Engineer: The target is a 2Fe-2S ferredoxin from Nitriliruptoria: MTESNTHRVAGAASLAPGEVRLLELGGQRVCLARTDDDELFAVDDICSHEEESLSEGWLDGSCIECPAHNSVFDLRTGEALTLPATEPVRTYPVTTDGDDVLVTV

The starting design is an 87-residue minibinder: RRHLDRLEEIARRARSAEEARRRLARYAAEARRAGEGLEDLGHREVDRPGRPRVVMFHFLHDREILSVKYTIDTGAAETIAVRLPPR

In silico complex, binder last:
Amino acid sequence: MTESNTHRVAGAASLAPGEVRLLELGGQRVCLARTDDDELFAVDDICSHEEESLSEGWLDGSCIECPAHNSVFDLRTGEALTLPATEPVRTYPVTTDGDDVLVTV
Amino acid sequence: RRHLDRLEEIARRARSAEEARRRLARYAAEARRAGEGLEDLGHREVDRPGRPRVVMFHFLHDREILSVKYTIDTGAAETIAVRLPPR
């Protein structure tokens, strides 16, 4: 099944710049990040080289750093920017609707 | 893998990040001269507030990225091998 689903995350528009939050959307773990420039991004929460949570990492600009082995990923594209990760994480469309955030997985 | 185990052992015995860097680089250079195909991909220091300070060392061998995470304040070392995707 490859049909995408849009999930409403109630109240998530209150995520502050510089913050990240783990979302569980229909069994999918998603890292929701709001950058200091007030942009929202949603990417797979699981690091591509190790099963570690990106939402527990460090948000720096439009990049997120995995806590396990410090691989850095570009939130816009999902690309791995530093080793040991060599493969990207998936990105998901995200928008706001009033107080809520809509994520399509 | 023999190289990953040797890299870990060298790092664990180092008394500082500088010593780890020198000894790991020397091991890779010696392995390269011996025709074992271990390429040194350099290192990166990571210093984040509230997190242990580390140096990540990276090498390439037989289509794998071999990485050493050296924790500066404790001398702890851990390693990971990540296989490159098929060509």

How does it sit?

Analyst: All structures and binding outcomes here are computed estimates, and none has been measured. The binder lays a four-stranded sheet against the target. Its Met56, His58, Ile65, Ile80 and Val82 cover a patch formed by target His49, His69, Leu83 and Pro84. Binder Arg44 and Lys69 hydrogen-bond to target Asn70 and nearby residues, while Arg48, in a loop, forms salt bridges with target Asp60 and Glu65.

Engineer: R51W: keep or toss, binding-wise?

Analyst: Keep; predicted binding improves. Binder Arg51, in that same loop, only grazes target Trp58. Tryptophan lies against Gly57, Trp58, Glu65, Cys66 and Pro67, so its broad ring probably helps by burying more target surface. This becomes the working design, the baseline for the next step.

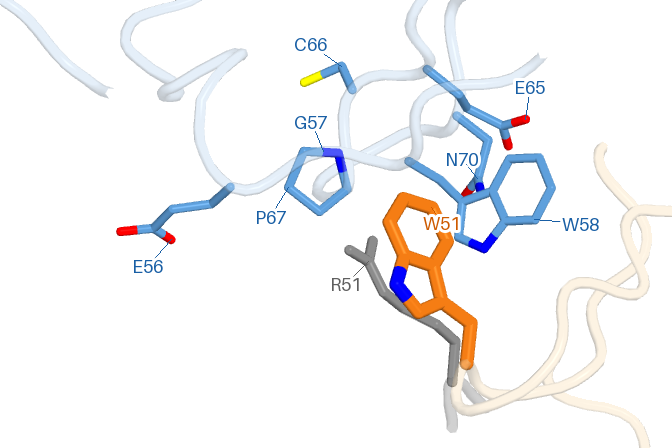
R51W near target Trp58, Glu65 and Pro67, with the old side chain gray, the new one orange and target residues blue. In every panel, a dashed line is a polar contact in that particular model; the discussion ignores those that don't recur across predictions.

Engineer: Should I expect R48K, E78K and I80L to leave binding intact, or change it?

Analyst: Expect a change, much for the worse, with no reliable placement of the binder. In the working design, Arg48 pairs with target Asp60 and Glu65, Ile80 rests on target His69 and Pro84, and Glu78 skims target Ala68. Blame can't be divided among the swaps.

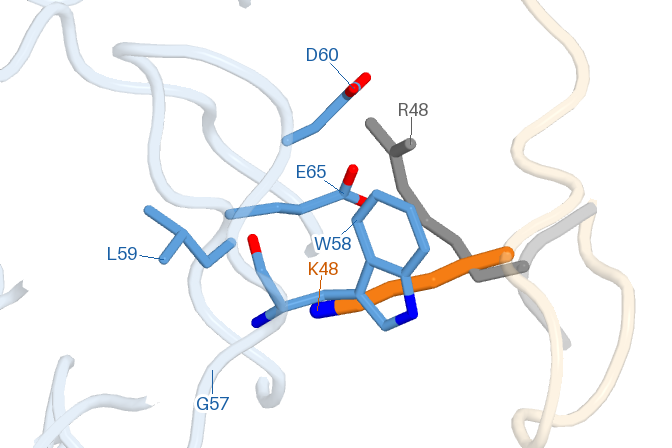
R48K, overlaid on the earlier pose, near target Trp58, Asp60 and Glu65.

Engineer: Say we engineered R44N, M56N and P85N into the binder. Gain, loss, or no real change?

Analyst: A large predicted loss. The shorter Asn44 gives up arginine's contacts with target Asn70 and Thr82, and Asn85 lets go of target Glu87. Asn56 trades methionine's contact with target His69 for a hydrogen bond to Asn70, which apparently can't compensate.

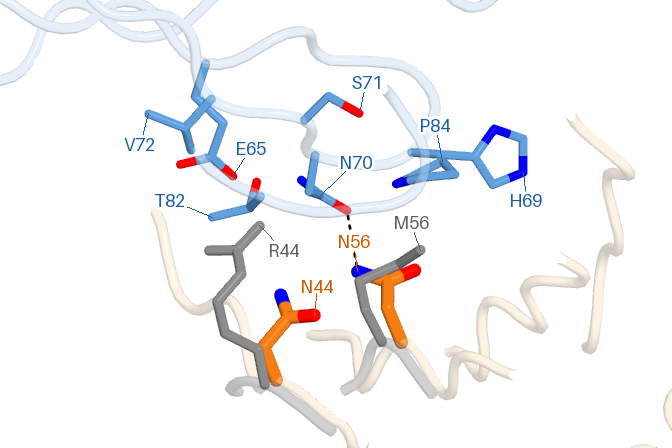
R44N and M56N near target His69, Asn70 and Thr82.

Engineer: Give me a call on P49A, H58F and E78Y: keep, cut, or indifferent?

Analyst: Cut; modelled binding worsens sharply, and the pose is uncertain. Beforehand, binder Pro49 touches target Trp58, His58 meets target Leu83, and Glu78 is peripheral. Removing proline might loosen the loop, but that isn't tested separately.

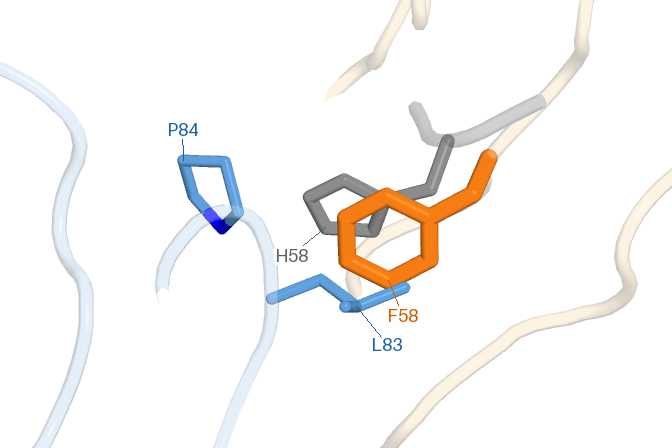
H58F beside target Leu83 and Pro84.

Engineer: What's the verdict on W51R, H58Y and S67V?

Analyst: Strongly unfavourable in the prediction, with no dependable pose. The swaps remove the broad tryptophan contact, enlarge the ring facing target Leu83, and put a branched side chain where serine meets target Pro84. Crowding is possible, but there are no trustworthy new contacts to inspect.

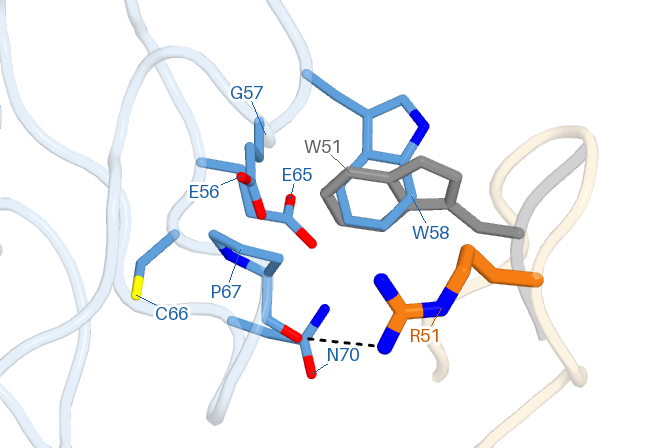
W51R near target Trp58, Glu65 and Pro67.

Engineer: True or false: compared with the working design, I65N with E78Q changes binding very little.

Analyst: False; predicted binding deteriorates badly, and the binder finds no convincing position. Its Ile65 had covered target Leu83 and Pro84, whereas Glu78 hardly reached the target. A polar amide on that greasy patch is the likelier culprit, though unproven.

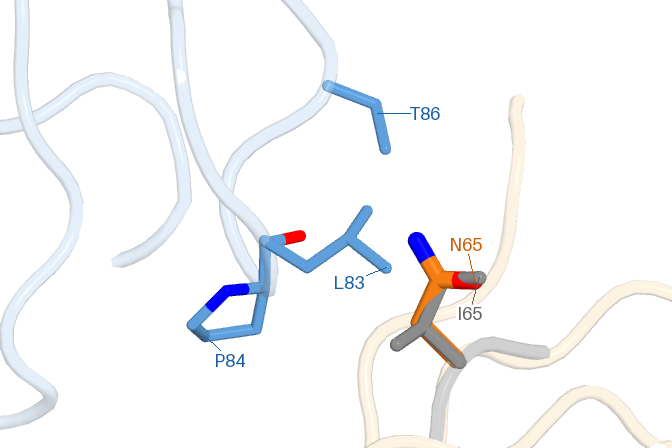
I65N, overlaid on the earlier pose, near target Leu83 and Pro84.

Engineer: V46R with R48Y: keep or toss?

Analyst: Toss; computed binding worsens. Binder position 46 leaves target Asn70 for a salt bridge with Glu65. Tyr48 touches target Trp58 and hydrogen-bonds to Glu65, but cannot replace arginine's salt bridges, and binder Trp51 loses target Glu65 and Cys66. Moving the charge seems to leave Asp60 unpaired and disturb the loop.

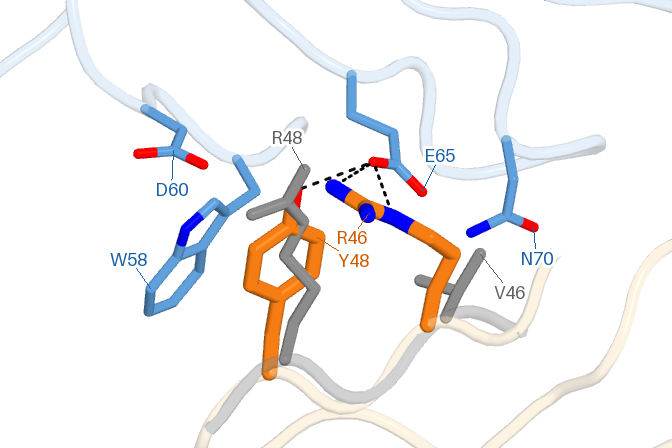
R48Y and V46R near target Trp58, Asp60, Glu65 and Asn70.

Engineer: Should I expect H58F alone to leave binding intact, or change it?

Analyst: Change it, for the worse, by prediction. Histidine touches target Leu83, and phenylalanine reaches Pro84 as well, but binder Ile80 and Val82 both lose Pro84. Among these neighbours, the ring seems to gain its contact at their expense.

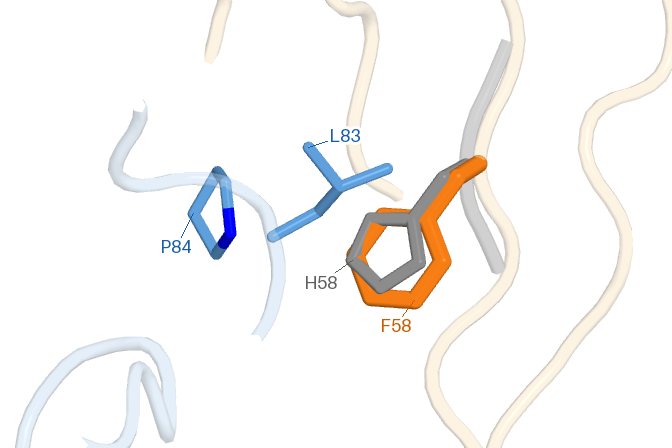
H58F next to target Leu83 and Pro84.

Engineer: Say we put in W51F and L84I. Gain, loss, or no real change?

Analyst: A predicted loss. Of tryptophan's wide footprint, binder Phe51 retains only target Trp58, and Ile84 merely brushes target Thr86, where leucine sat snugly. Both reduce contact, so either could contribute.

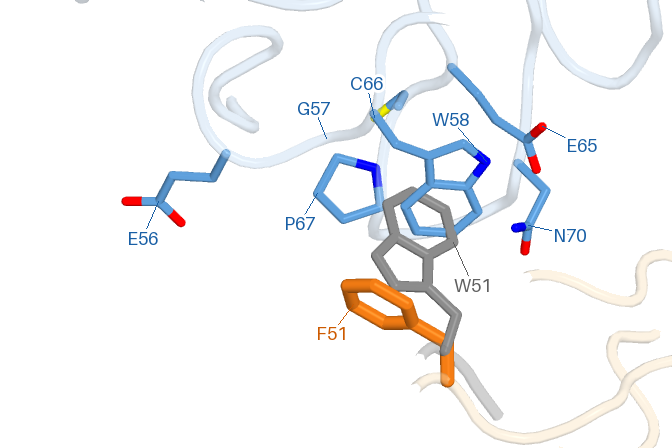
W51F near target Trp58, Glu65, Cys66 and Pro67.

Engineer: Your call on R44Q with P49Q?

Analyst: Cut; modelled binding falls steeply, leaving the pose unresolved. Binder Arg44 had bonded to the backbone of target Asn70, and Pro49 had leaned on target Trp58. Both positions have now changed in earlier poor steps too, though never alone.

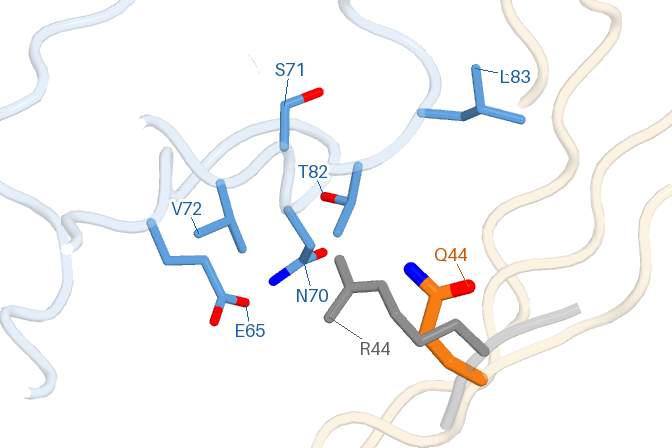
R44Q near target Asn70, Thr82 and Leu83.

Engineer: What's the verdict on V46N, R48L and E78D?

Analyst: Unfavourable, with much weaker predicted binding. Binder Asn46 stays by target Asn70 and gains a hydrogen bond to Glu65, while Asp78 gains one to target His69. But Leu48 cannot form salt bridges, and Trp51 again loses target Glu65 and Cys66. Neutral hydrogen bonds look like a poor exchange for charge pairing here.

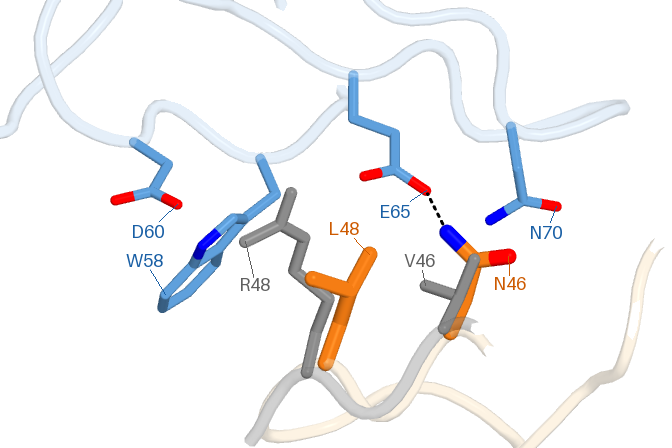
R48L and V46N near target Trp58, Asp60, Glu65 and Asn70.

Engineer: True or false: R48K with W51R changes binding very little.

Analyst: False; predicted binding improves, and this becomes the working design. Binder Lys48 keeps only the salt bridge to target Asp60, but Arg51 gives up tryptophan's broad coverage to pair with both Asp60 and Glu65, still touching Trp58. Binder Pro52 takes over from Pro49 against that ring, and Val46 loses target Asn70.

Each swap appeared earlier in a poor combination, and the starting Arg51 made no salt bridges. Lysine at 48 may leave it room to reach the acids.

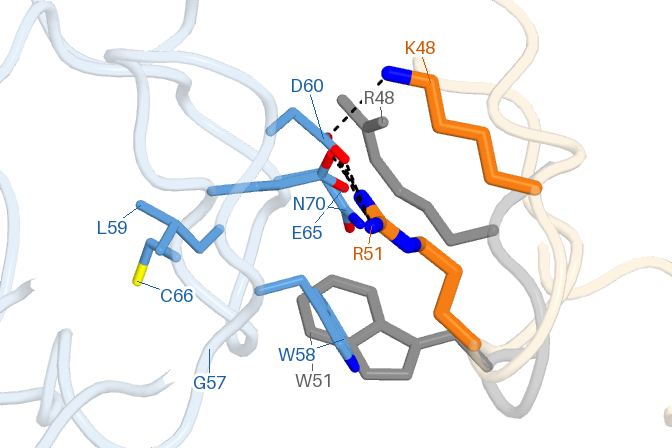
W51R and R48K near target Trp58, Asp60 and Glu65.

Engineer: P52V with I65V: keep or toss?

Analyst: Toss; computed binding worsens. Binder Val52 loses target Trp58, and the shorter Val65 holds target Leu83 but not Pro84. Binder His58 picks up Pro84, yet Ser67 loses it, Met56 loses target Asn70, and Arg51 loses its bridge to Asp60. Both the loop and the sheet seem to fit less well.

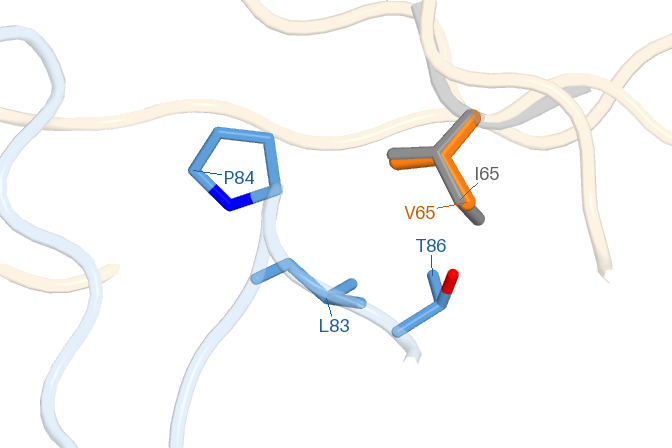
I65V near target Leu83 and Pro84.

Engineer: Should I expect E78I with V82L to leave binding intact, or change it?

Analyst: Expect it to stay about intact. Binder position 78 remains at the fringe, and Leu82 touches target His49 and Pro84 as valine does. Binder His58 gains target Pro84 while Arg51 loses its Asp60 bridge, perhaps an even trade. Neither swap carries forward.

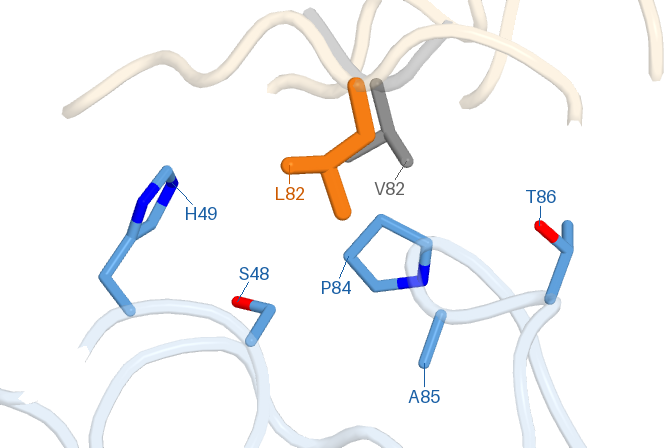
V82L near target His49 and Pro84.

Engineer: Say we engineered in M56L, H58F and V82L. Gain, loss, or no real change?

Analyst: A predicted gain, giving a new working design. Binder Leu56 keeps target His69 and Asn70, Leu82 keeps His49 and Pro84, and Phe58 adds Pro84 to Leu83. Binder Ile65 loses target Leu83, but Arg44 gains a hydrogen bond to its backbone, and Ser67 gains one to target His69.

Unlike with H58F alone, binder positions 80 and 82 keep target Pro84. The new neighbours may accommodate the ring better, though the loop also differs now, and no single swap earns the credit.

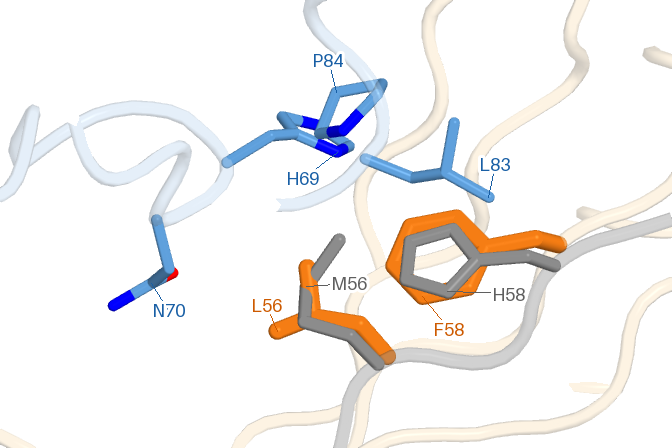
M56L and H58F near target His69, Asn70, Leu83 and Pro84.

Engineer: Give me a call on E18D, R23L and R26E.

Analyst: Cut; modelled binding worsens. These sit in the binder's second helix, away from the target before and after. Yet binder Leu56, Ser67 and Lys69 all lose contacts with target His69. The effect is presumably indirect, and the contacts don't reveal its cause.

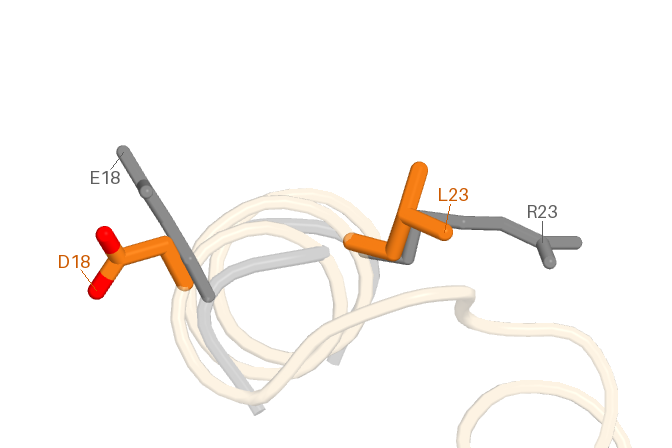
E18D and R23L, with no target residue close enough to draw.

Engineer: What's the verdict on I80F with L82V?

Analyst: Very unfavourable in the prediction, with no credible pose. Binder Ile80 had nestled against target His69 and Pro84, and Leu82 against His49 and Pro84. Valine served at 82 in earlier designs, so crowding by Phe80 is plausible, although Phe58 might also need the leucine.

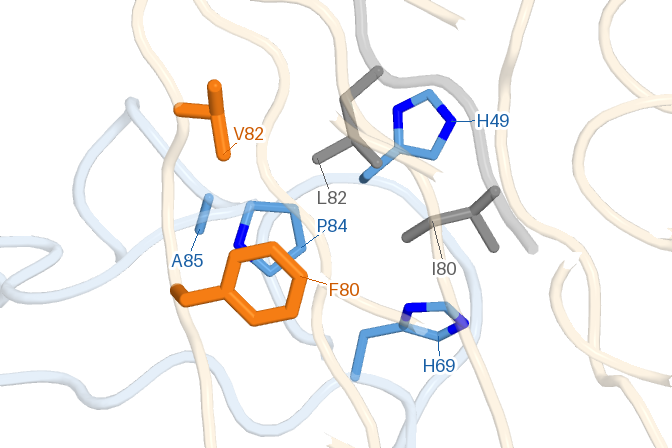
I80F and L82V, overlaid on the earlier pose, near target His49, His69 and Pro84.

Engineer: True or false: E18D, R26E and H43V change binding very little.

Analyst: True, as computed, so the working design stands. None of these positions holds the target before or after. Binder Ile65 regains target Leu83, while Arg44 loses hydrogen bonds to Thr82 and Leu83, and Leu56 loses His69. This casts suspicion on R23L for the earlier helix result, although H43V muddies the comparison.

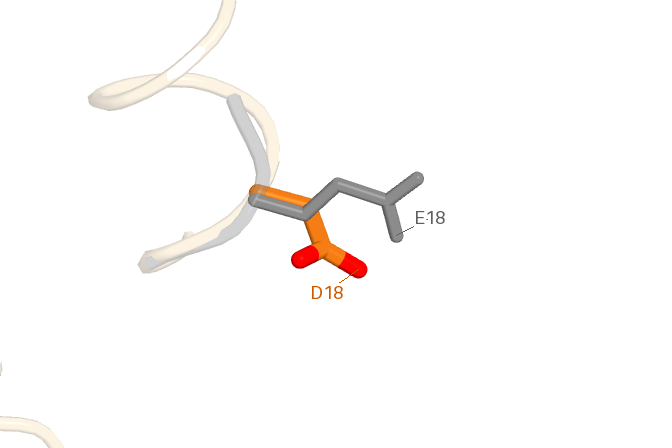
E18D, with no target residue within drawing range.

Engineer: L41I, L82Q and L84A: keep or toss?

Analyst: Toss; predicted binding worsens. Binder position 41 only skims target Leu83 either way. Gln82 hydrogen-bonds to the backbone of target Pro84 but loses His49, and Ala84 cedes target Thr86 to binder Pro85. Binder Leu56 and Ser67 also lose target His69, and Ile65 loses Pro84. The lost nonpolar contact probably outweighs the new bond.

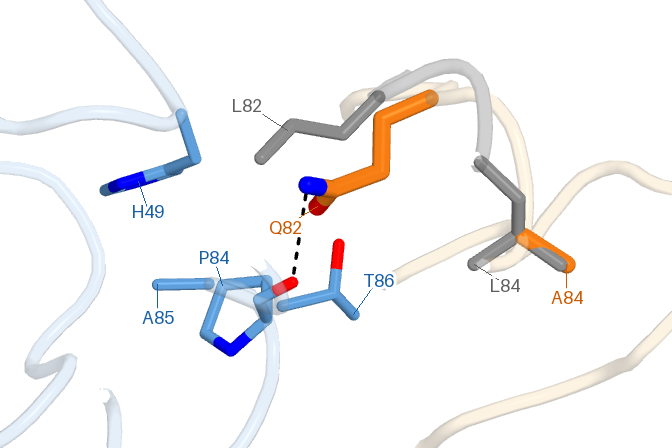
L82Q and L84A near target His49, Pro84 and Thr86.

Engineer: Which design comes out best overall?

Analyst: The one carrying R48K, M56L, H58F and V82L, with position 51 back at arginine. It has a confidently modelled interface and far better predicted binding than the start: RRHLDRLEEIARRARSAEEARRRLARYAAEARRAGEGLEDLGHREVDKPGRPRVVLFFFLHDREILSVKYTIDTGAAETIALRLPPR

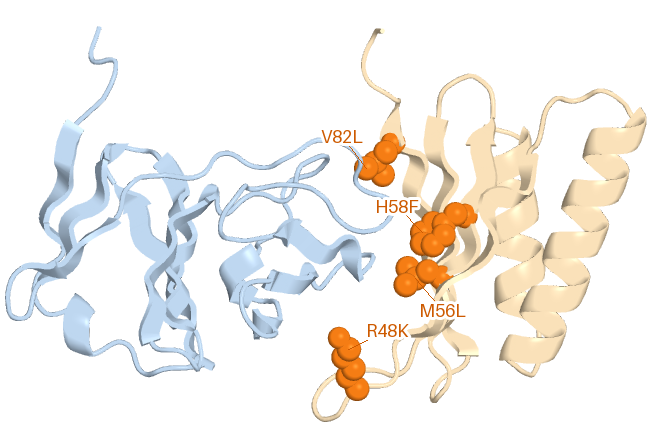
The final complex, with the target pale blue, the binder pale orange and side chains that differ from the start as orange spheres.

Engineer: So what does this target want from a binder?

Analyst: The predictions favor positive charge facing target Asp60 and Glu65, best supplied here by binder Lys48 and Arg51 together, with Pro52 against target Trp58. Over target His49, His69, Leu83 and Pro84, they favor a fitted nonpolar surface of binder Leu56, Phe58, Ile65, Ile80 and Leu82, with Leu84 beside target Thr86. Binder Arg44, Ser67 and Lys69 supply hydrogen bonds around target His69, Asn70 and Thr82.

They disfavor combinations that neutralize binder position 48, shorten Arg44, put polar amides at 56, 65 or 82, or add bulk at 80. Most of that evidence comes from grouped swaps, and context matters: Phe58 is predicted to hurt alone, yet belongs to the best design.